# Designing a minibinder for a SnoaL-like protein

The surface this binder covers spans helices, strands and loops of a SnoaL-like domain-containing protein from Cytophagales, and it mixes aromatic, aliphatic and polar side chains. The binder is a helical protein of 93 residues. Every structure and outcome here is computed by a model, with nothing measured in the lab.

Target: MTTFLTGCTFVVLNPIKKFKSTKTMKTAKEIVMNYMQEVWVNRRVDAIDRYISPQTFIQHNPNLDNGREALKQFLPYLFGTIMPQGSWEVKRVIAENDLVVVHSLAVAASGHRGTAVVDIFRVDDNQIVEHWDLSHEVPDTTRSGNPIV

Starting binder: MKTAAEQRRAIDEALAQVEKLIEIVERRPDDAPNEEVRRILEILAEVLRSVRDNGNLDDPANRSHLRALIGFFVMFASDPESKRLVRLLRRLL

In silico complex, binder last:
């Protein structure tokens, strides 16, 4: 497997590969954190095109279709109709290789307890390509007294 | 494959559950999470009545709208009566 080590692996000398690699190298964690901040926290739905692959977005939420276009149709309704006064706060982000887990508090309106949300994303070639989620209503109290977020 | 009659009965069952949940929410008007849930329930009732009366649940736009409403609803409601509504709605779709 030395073919790349000969003329075909002129990494420094290939201007086209260099031009493509001037694209900022980002970790899966950084990509997902920026996505959550721009789209979910700041409600910039158009930013989806910057983070989610146009070719592949495998959706595991039982209520959403595959593809970033389904999400782009869903979010304006969520932000504008369902939770116009709501907020999305990222609490914890954990990443391993191409998988990123985001723990968030979603609040539909000021003063409400909200919902704990766990999102899992897979990143491939600097793009989000797959999504799972789970959620749990924030209760009035917990047995331990510790909040679920 | 559901017949038109089976589909209408399933819609009626889901609508009855929505109306039940609205009554539950209205009995407890000061409960903090209720307003968003009530808003979603009222929209659900309106959409369900429309697709029932017009016979157009199979229209992709109506199915997509109901799926979105389920997605919003499960974010804010997880009690047993709400879970029953989710099951009924998922059976329609």
């Amino acid at each position: 497997m030395t073919t790349f080590l000969t003329g075909c692996t002129f990494v420094v000398l290939n201007p086209i590969k260099k031009f493509k690699s001037t694209k900022t190298m980002k970790t899966a964690k950084e990509i997902v954190m920026n996505y959550m901040q721009e789209v979910w926290v700041n409600r910039r739905v158009d930013a989806i095109d910057r983070y989610i692959s146009p070719q592949t977005f495998i959706q595991h939420n039982p209520n959403l279709d595959n593809g970033r276009e389904a999400l782009k149709q869903f979010l304006p309704y969520l932000f504008g109709t369902i939770m116009p006064q709501g907020s999305w706060e990222v609490k914890r982000v954990i990443a391993e290789n191409d998988l990123v887990v985001v723990h968030s508090l979603a609040v539909a309106a000021s003063g409400h307890r909200g919902t704990a949300v766990v999102d899992i994303f897979r990143v491939d070639d600097n793009q989000i390509v797959e999504h799972w989620d789970l959620s749990h209503e924030v209760p009035d109290t917990t047995r331990s007294g510790n909040p679920i977020v | 494959m559901k017949t038109a009659a089976e589909q209408r009965r399933a819609i009626d069952e889901a609508l009855a559950q929505v109306e039940k949940l609205i009554e539950i929410v209205e009995r407890r008007p000061d409960d903090a999470p209720n307003e968003e849930v009530r808003r979603i329930l009222e929209i659900l009732a309106e959409v369900l009545r429309s697709v029932r009366d017009n016979g157009n649940l199979d229209d992709p736009a109506n199915r997509s709208h109901l799926r979105a409403l389920i997605g919003f609803f499960v974010m804010f409601a997880s009690d047993p009566e709400s879970k029953r509504l989710v099951r009924l709605l998922r059976r329609l779709l």

Each trial makes one or more swaps in the binder and is compared with the working design, the best one so far.

## Trial 1: V74L/M75A

How would binding shift if the binder took on V74L/M75A?

Prediction: It would likely weaken, so the starting design stays.

In the binder's third helix, V74 grazes target N63 and S135, while M75 rests against target W88 and hydrogen-bonds through its backbone to T115. The variant has no reliable placement on the target. Shortening methionine may leave a gap beside W88, though the leucine could also be responsible.

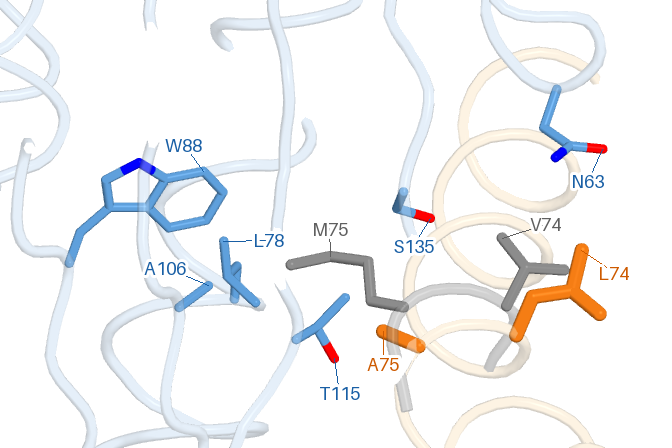
V74L/M75A near target N63, W88, T115 and S135, with old side chains gray, new ones orange and target residues blue. Dashes in these pictures mark polar contacts in a single prediction; the text counts only contacts that most of the models share.

## Trial 2: F76D

Should you prioritize F76D when choosing binders to make?

Prediction: No; binding is expected to fall, and the swap is dropped.

Binder F76, also in the third helix, lies against target A108. With aspartate, the model cannot settle on a bound arrangement. A charge is probably costly to bury in this largely nonpolar spot.

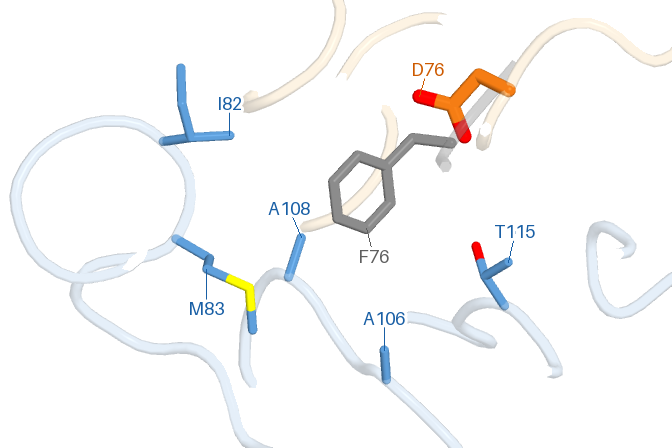
F76D, overlaid on the earlier pose, near target M83, A106 and A108.

## Trial 3: I40V/R90Q

Could I40V/R90Q weaken the interaction?

Prediction: Unlikely; it should strengthen it, and this becomes the working design.

The smaller valine in the binder's second helix keeps isoleucine's contact with target I82. In the fourth helix, glutamine only brushes target N63, which arginine had hydrogen-bonded.

The binder also shifts. Its R39 gains a hydrogen bond to the target's T81 backbone, its F72 moves from target F74 to A108, and its E36 trades target A108 for A109 and loses a hydrogen bond to H112. The new seating may explain the gain, but neither swap can be credited alone.

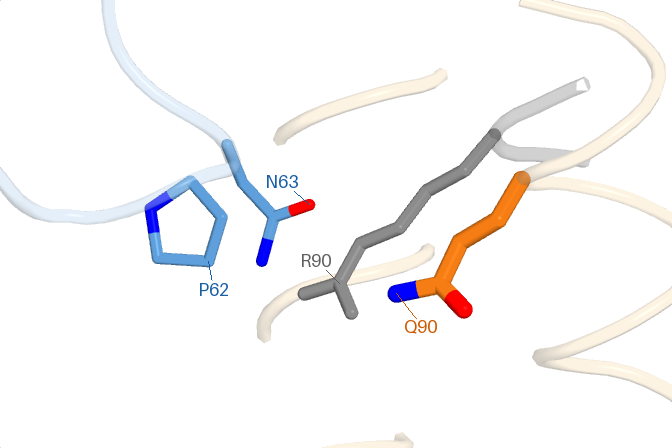
R90Q beside target P62 and N63.

## Trial 4: R39I/K83H

Does R39I/K83H favor binding or disfavor it?

Prediction: It disfavors it, so both swaps are discarded.

Binder R39, in the second helix, hydrogen-bonds to the backbone of target T81 and I82 and leans on P84. Binder K83 has no lasting target contact. The variant's position is uncertain. Isoleucine's side chain cannot donate hydrogen bonds, which makes R39I the likelier cause.

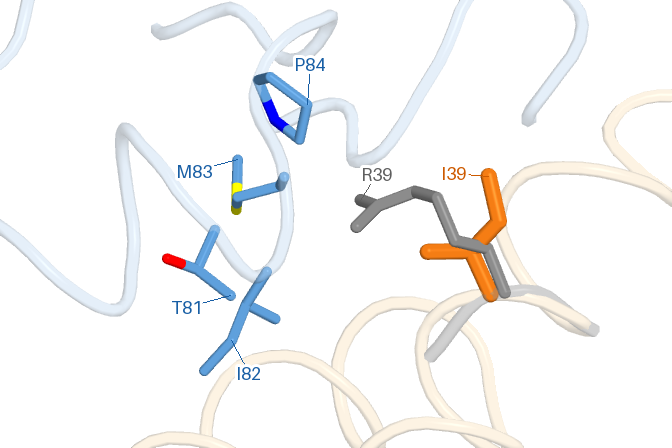
R39I, overlaid on the earlier pose, near target T81, I82 and P84.

## Trial 5: L69I/F72Y/F76Y/K83L

What would happen to binding with L69I/F72Y/F76Y/K83L?

Prediction: It would likely weaken greatly, and the working design stands.

Binder L69 and F72 both touch target I82, and F72 also reaches A108. Binder F76 now nestles among target M83, A106, V107, A108 and T115, while K83 makes no persistent contact. No dependable complex emerges after the swaps. The added tyrosine hydroxyls or isoleucine's different branching may disturb a close fit.

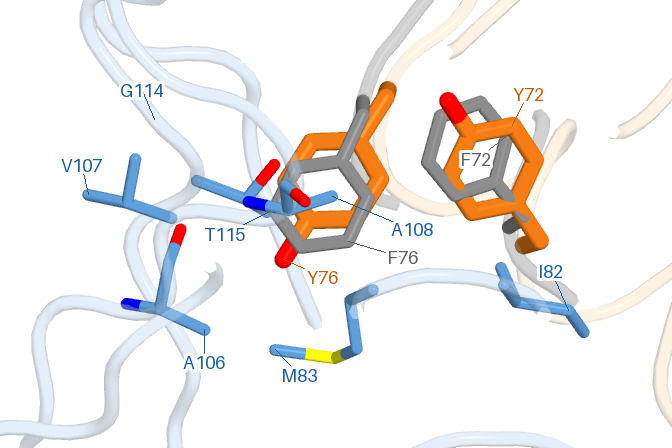
F72Y and F76Y near target I82, M83, A108 and T115.

## Trial 6: R28A/P33E/F76N/L88A

Is R28A/P33E/F76N/L88A worth prioritizing?

Prediction: No; binding should fall sharply, so none of these swaps is kept.

Binder R28, in a loop, and L88, in the fourth helix, have no stable target contacts, and P33 skims target H112. Asparagine removes the binder's F76 ring from the patch around target A108, and L88A might loosen the binder's own fold. With no trustworthy pose for the variant, the cause stays open.

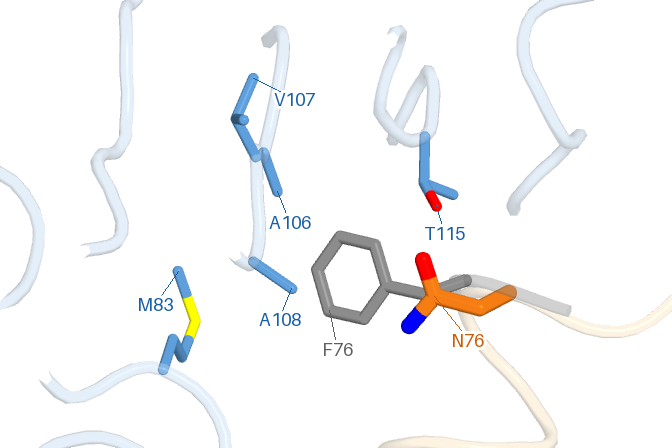
F76N near target M83, A106, A108 and T115.

## Trial 7: A77R

Could A77R weaken the hold on the target?

Prediction: Unlikely; it should strengthen it greatly, and the swap joins the working design.

Binder A77 sits in the loop after the third helix without a regular partner. Arginine just reaches target E137. Binder S78 gains a backbone hydrogen bond to E137, and binder S64 gains a hydrogen bond to the target's Q73 backbone. The positive charge may draw the loop toward the glutamate, although arginine's own contact is light.

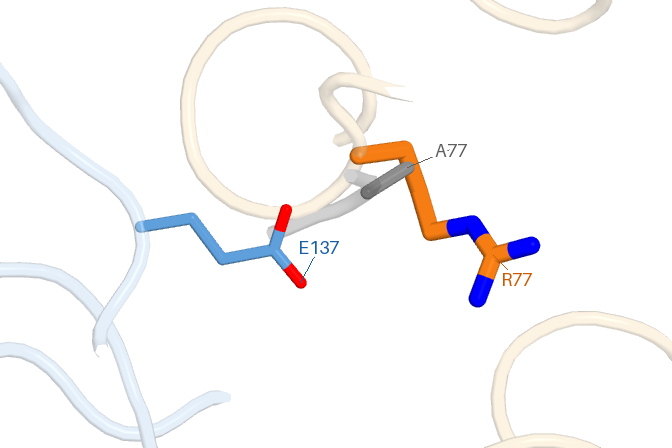
A77R beside target E137.

## Trial 8: P33E/E36D/H65K/G71Q

Does P33E/E36D/H65K/G71Q help binding or hinder it?

Prediction: It helps, and all four swaps are carried forward.

Binder positions 33 and 36 stay against target H112, though the shorter D36 loses A109. Binder K65 rests on target Y77, as histidine did. Where glycine offered no side chain, binder Q71 hydrogen-bonds to target N61 and lies against target F74. Binder R67 also gains a salt bridge to target D65. Glutamine is a plausible contributor, but it is not tested alone.

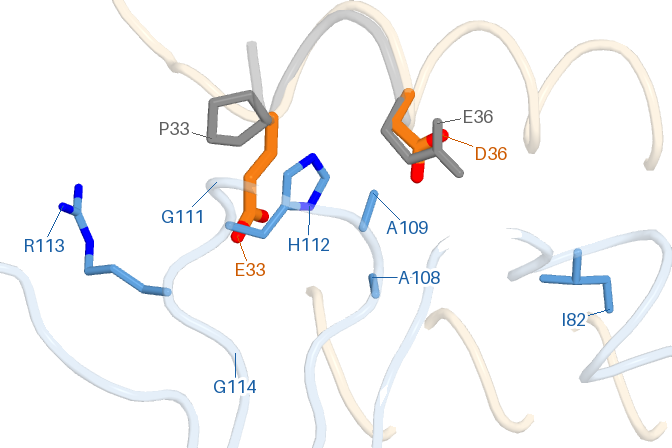
P33E and E36D near target A109, H112 and R113.

## Trial 9: R67H/F76L

How would binding respond to R67H/F76L?

Prediction: It would likely weaken substantially, so the pair is dropped.

In the third helix, binder H67 keeps arginine's hydrogen bond to the target's N63 backbone and touches N63 and F74, but the salt bridge to D65 is gone. Binder L76 retains only target A108 from the ring's broad patch. Binder S78 also loses its backbone bond to target E137. Any of these losses could contribute.

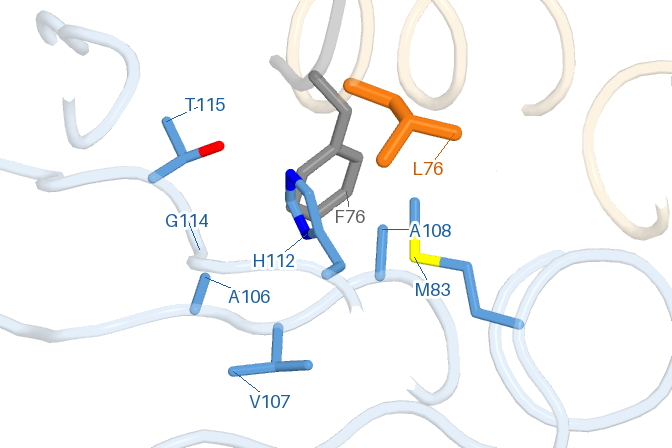
F76L near target M83, A106, A108 and T115.

## Trial 10: D36E/I43E

Should D36E/I43E move up your list?

Prediction: There is no particular reason; binding should be about unchanged, and the working design stays.

In the second helix, the longer binder E36 regains target A109 while keeping H112. Binder E43 preserves isoleucine's contact with target T81 and adds packing and a hydrogen bond to target Y77. Binder A68 also meets Y77. The cost of drawing a charged group out of water may offset these additions.

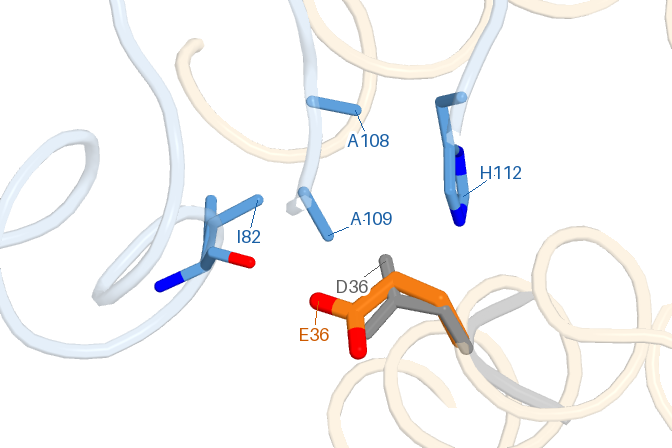
D36E near target A109 and H112.

## Trial 11: F76S

Could F76S weaken the interaction?

Prediction: Yes, it likely does, and phenylalanine stays.

The binder's ring covers target M83, A106, V107, A108, G114 and T115. Serine makes only glancing contact with target A108, H112, T115 and E137. Binder M75 stops packing against T115, though binder A68 picks up target Y77. Serine seems to give up the ring's packing without forming a firm interaction in return.

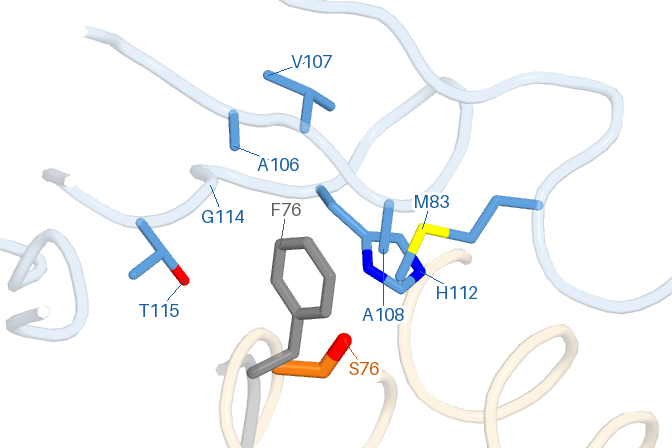
F76S near target M83, A108, H112 and T115.

## Trial 12: I70F/F72L/R77K/S78V

Does I70F/F72L/R77K/S78V work for binding or against it?

Prediction: Strongly against it, so the set is discarded.

Binder I70 touches target N63, and binder F72 sits on target I82 and M83. In the binder's loop, R77 brushes target E137 while S78 hydrogen-bonds to it. The model finds no convincing placement for the variant. Valine lacks serine's hydroxyl, and the helix swaps reshape the packing face, so several causes are possible.

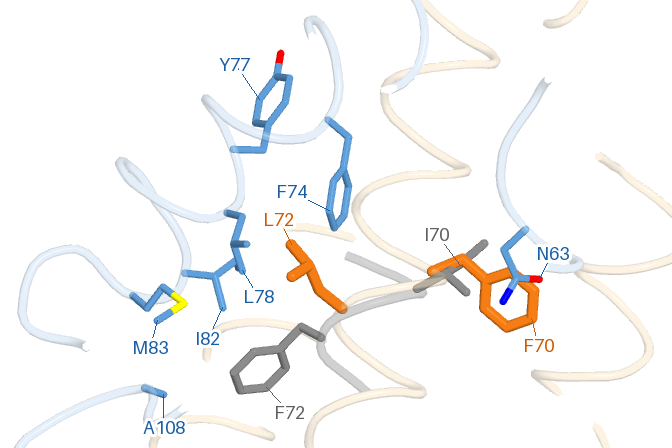
I70F and F72L near target N63, I82 and M83.

## Trial 13: F76N

How would binding shift with F76N alone?

Prediction: It would probably not shift, and the working design keeps F76.

Binder N76 gives up the ring's packing but hydrogen-bonds to target T115. Binder D36 gains a hydrogen bond to target H112, while binder M75 loses its packing on T115. The new bonds may compensate, which would set this neutral amide apart from serine and aspartate. Trial 6 used an earlier design and additional swaps, so its drop cannot simply be blamed on asparagine.

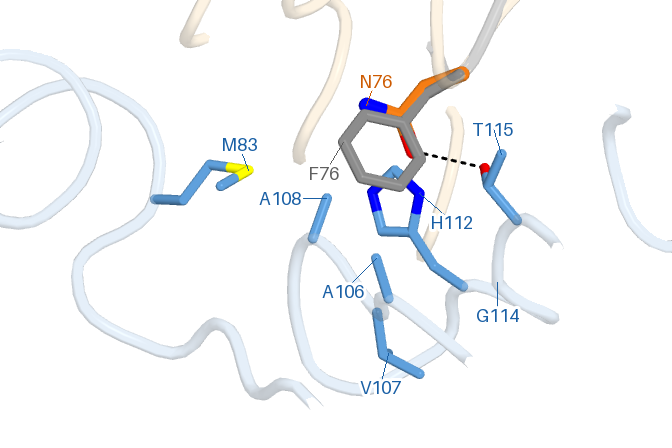
F76N near target A108, G114 and T115.

## Trial 14: E33R

Does E33R deserve priority?

Prediction: Not particularly; binding should stay about the same, and the swap is not adopted.

Early in the second helix, binder R33 lies against target H112 as glutamate did, but brings a positive charge near target R113. Binder D36 gains a hydrogen bond to H112. That may balance the repulsion, or charge may matter little here.

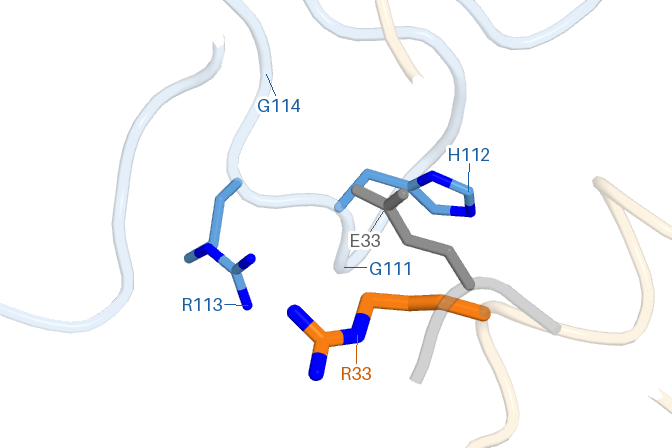
E33R near target H112 and R113.

## Trial 15: A32I/E33Y/V40A/R67E

Could A32I/E33Y/V40A/R67E weaken the interaction?

Prediction: Yes, it likely weakens it severely, and the working design stands.

Binder I32, in a loop, grazes target G111 as well as the H112 that alanine brushed. Binder Y33 keeps H112 and adds packing on target R113 and a hydrogen bond to its backbone. However, binder A40 no longer holds target I82, and binder E67 loses both the N63 backbone bond and the salt bridge to target D65. These losses probably outweigh the additions.

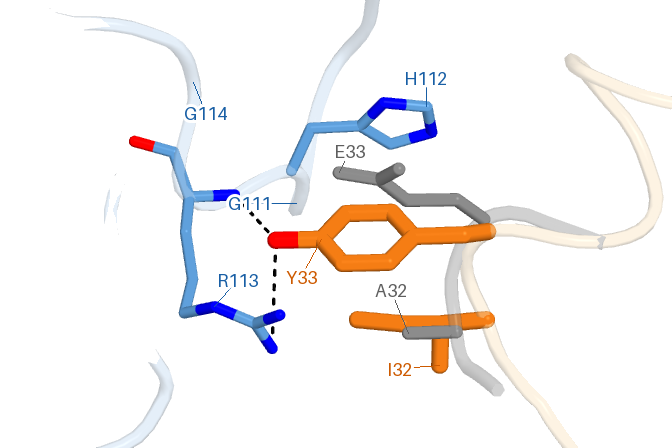
A32I and E33Y near target G111, H112 and R113.

## The resulting design

The best design overall comes from trial 8 and carries P33E/E36D/I40V/H65K/G71Q/A77R/R90Q. It is predicted to bind far better than the start, with a confidently modelled interface.

Final binder: MKTAAEQRRAIDEALAQVEKLIEIVERRPDDAENEDVRRVLEILAEVLRSVRDNGNLDDPANRSKLRALIQFFVMFRSDPESKRLVRLLQRLL

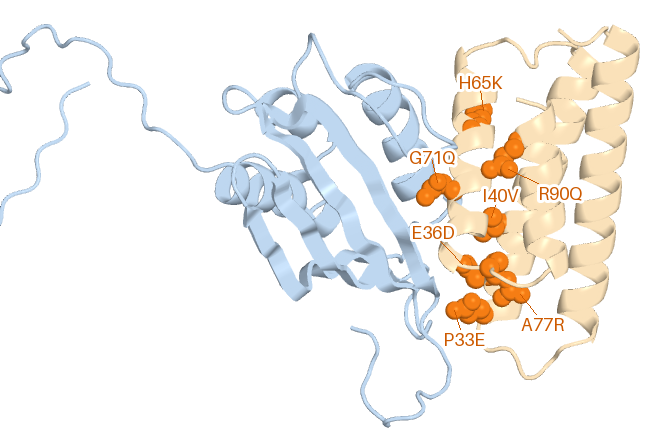
The final complex, with the target pale blue, the binder pale orange and side chains that differ from the start as orange spheres.

## What this target wants

The predictions favor a nonpolar center. Binder V40, L69 and F72 gather around target I82, M75 meets target W88, and F76 covers the patch around target A108. At binder position 76, a neutral asparagine that bonds to target T115 does about as well as the ring.

Around that center, they favor well-placed polar groups: binder R39 at the target's T81 and I82 backbone, R67 at target N63 and D65, Q71 at target N61, and R77 and S78 near target E137. A77R is the one improvement traced to a single swap. Binder positions 33, 36 and 43 appear more tolerant.

The predictions argue against aspartate or serine at binder position 76. They also suggest caution about replacing R39, R67, F72, M75 or S78, or shrinking V40, although those changes appear only in combinations.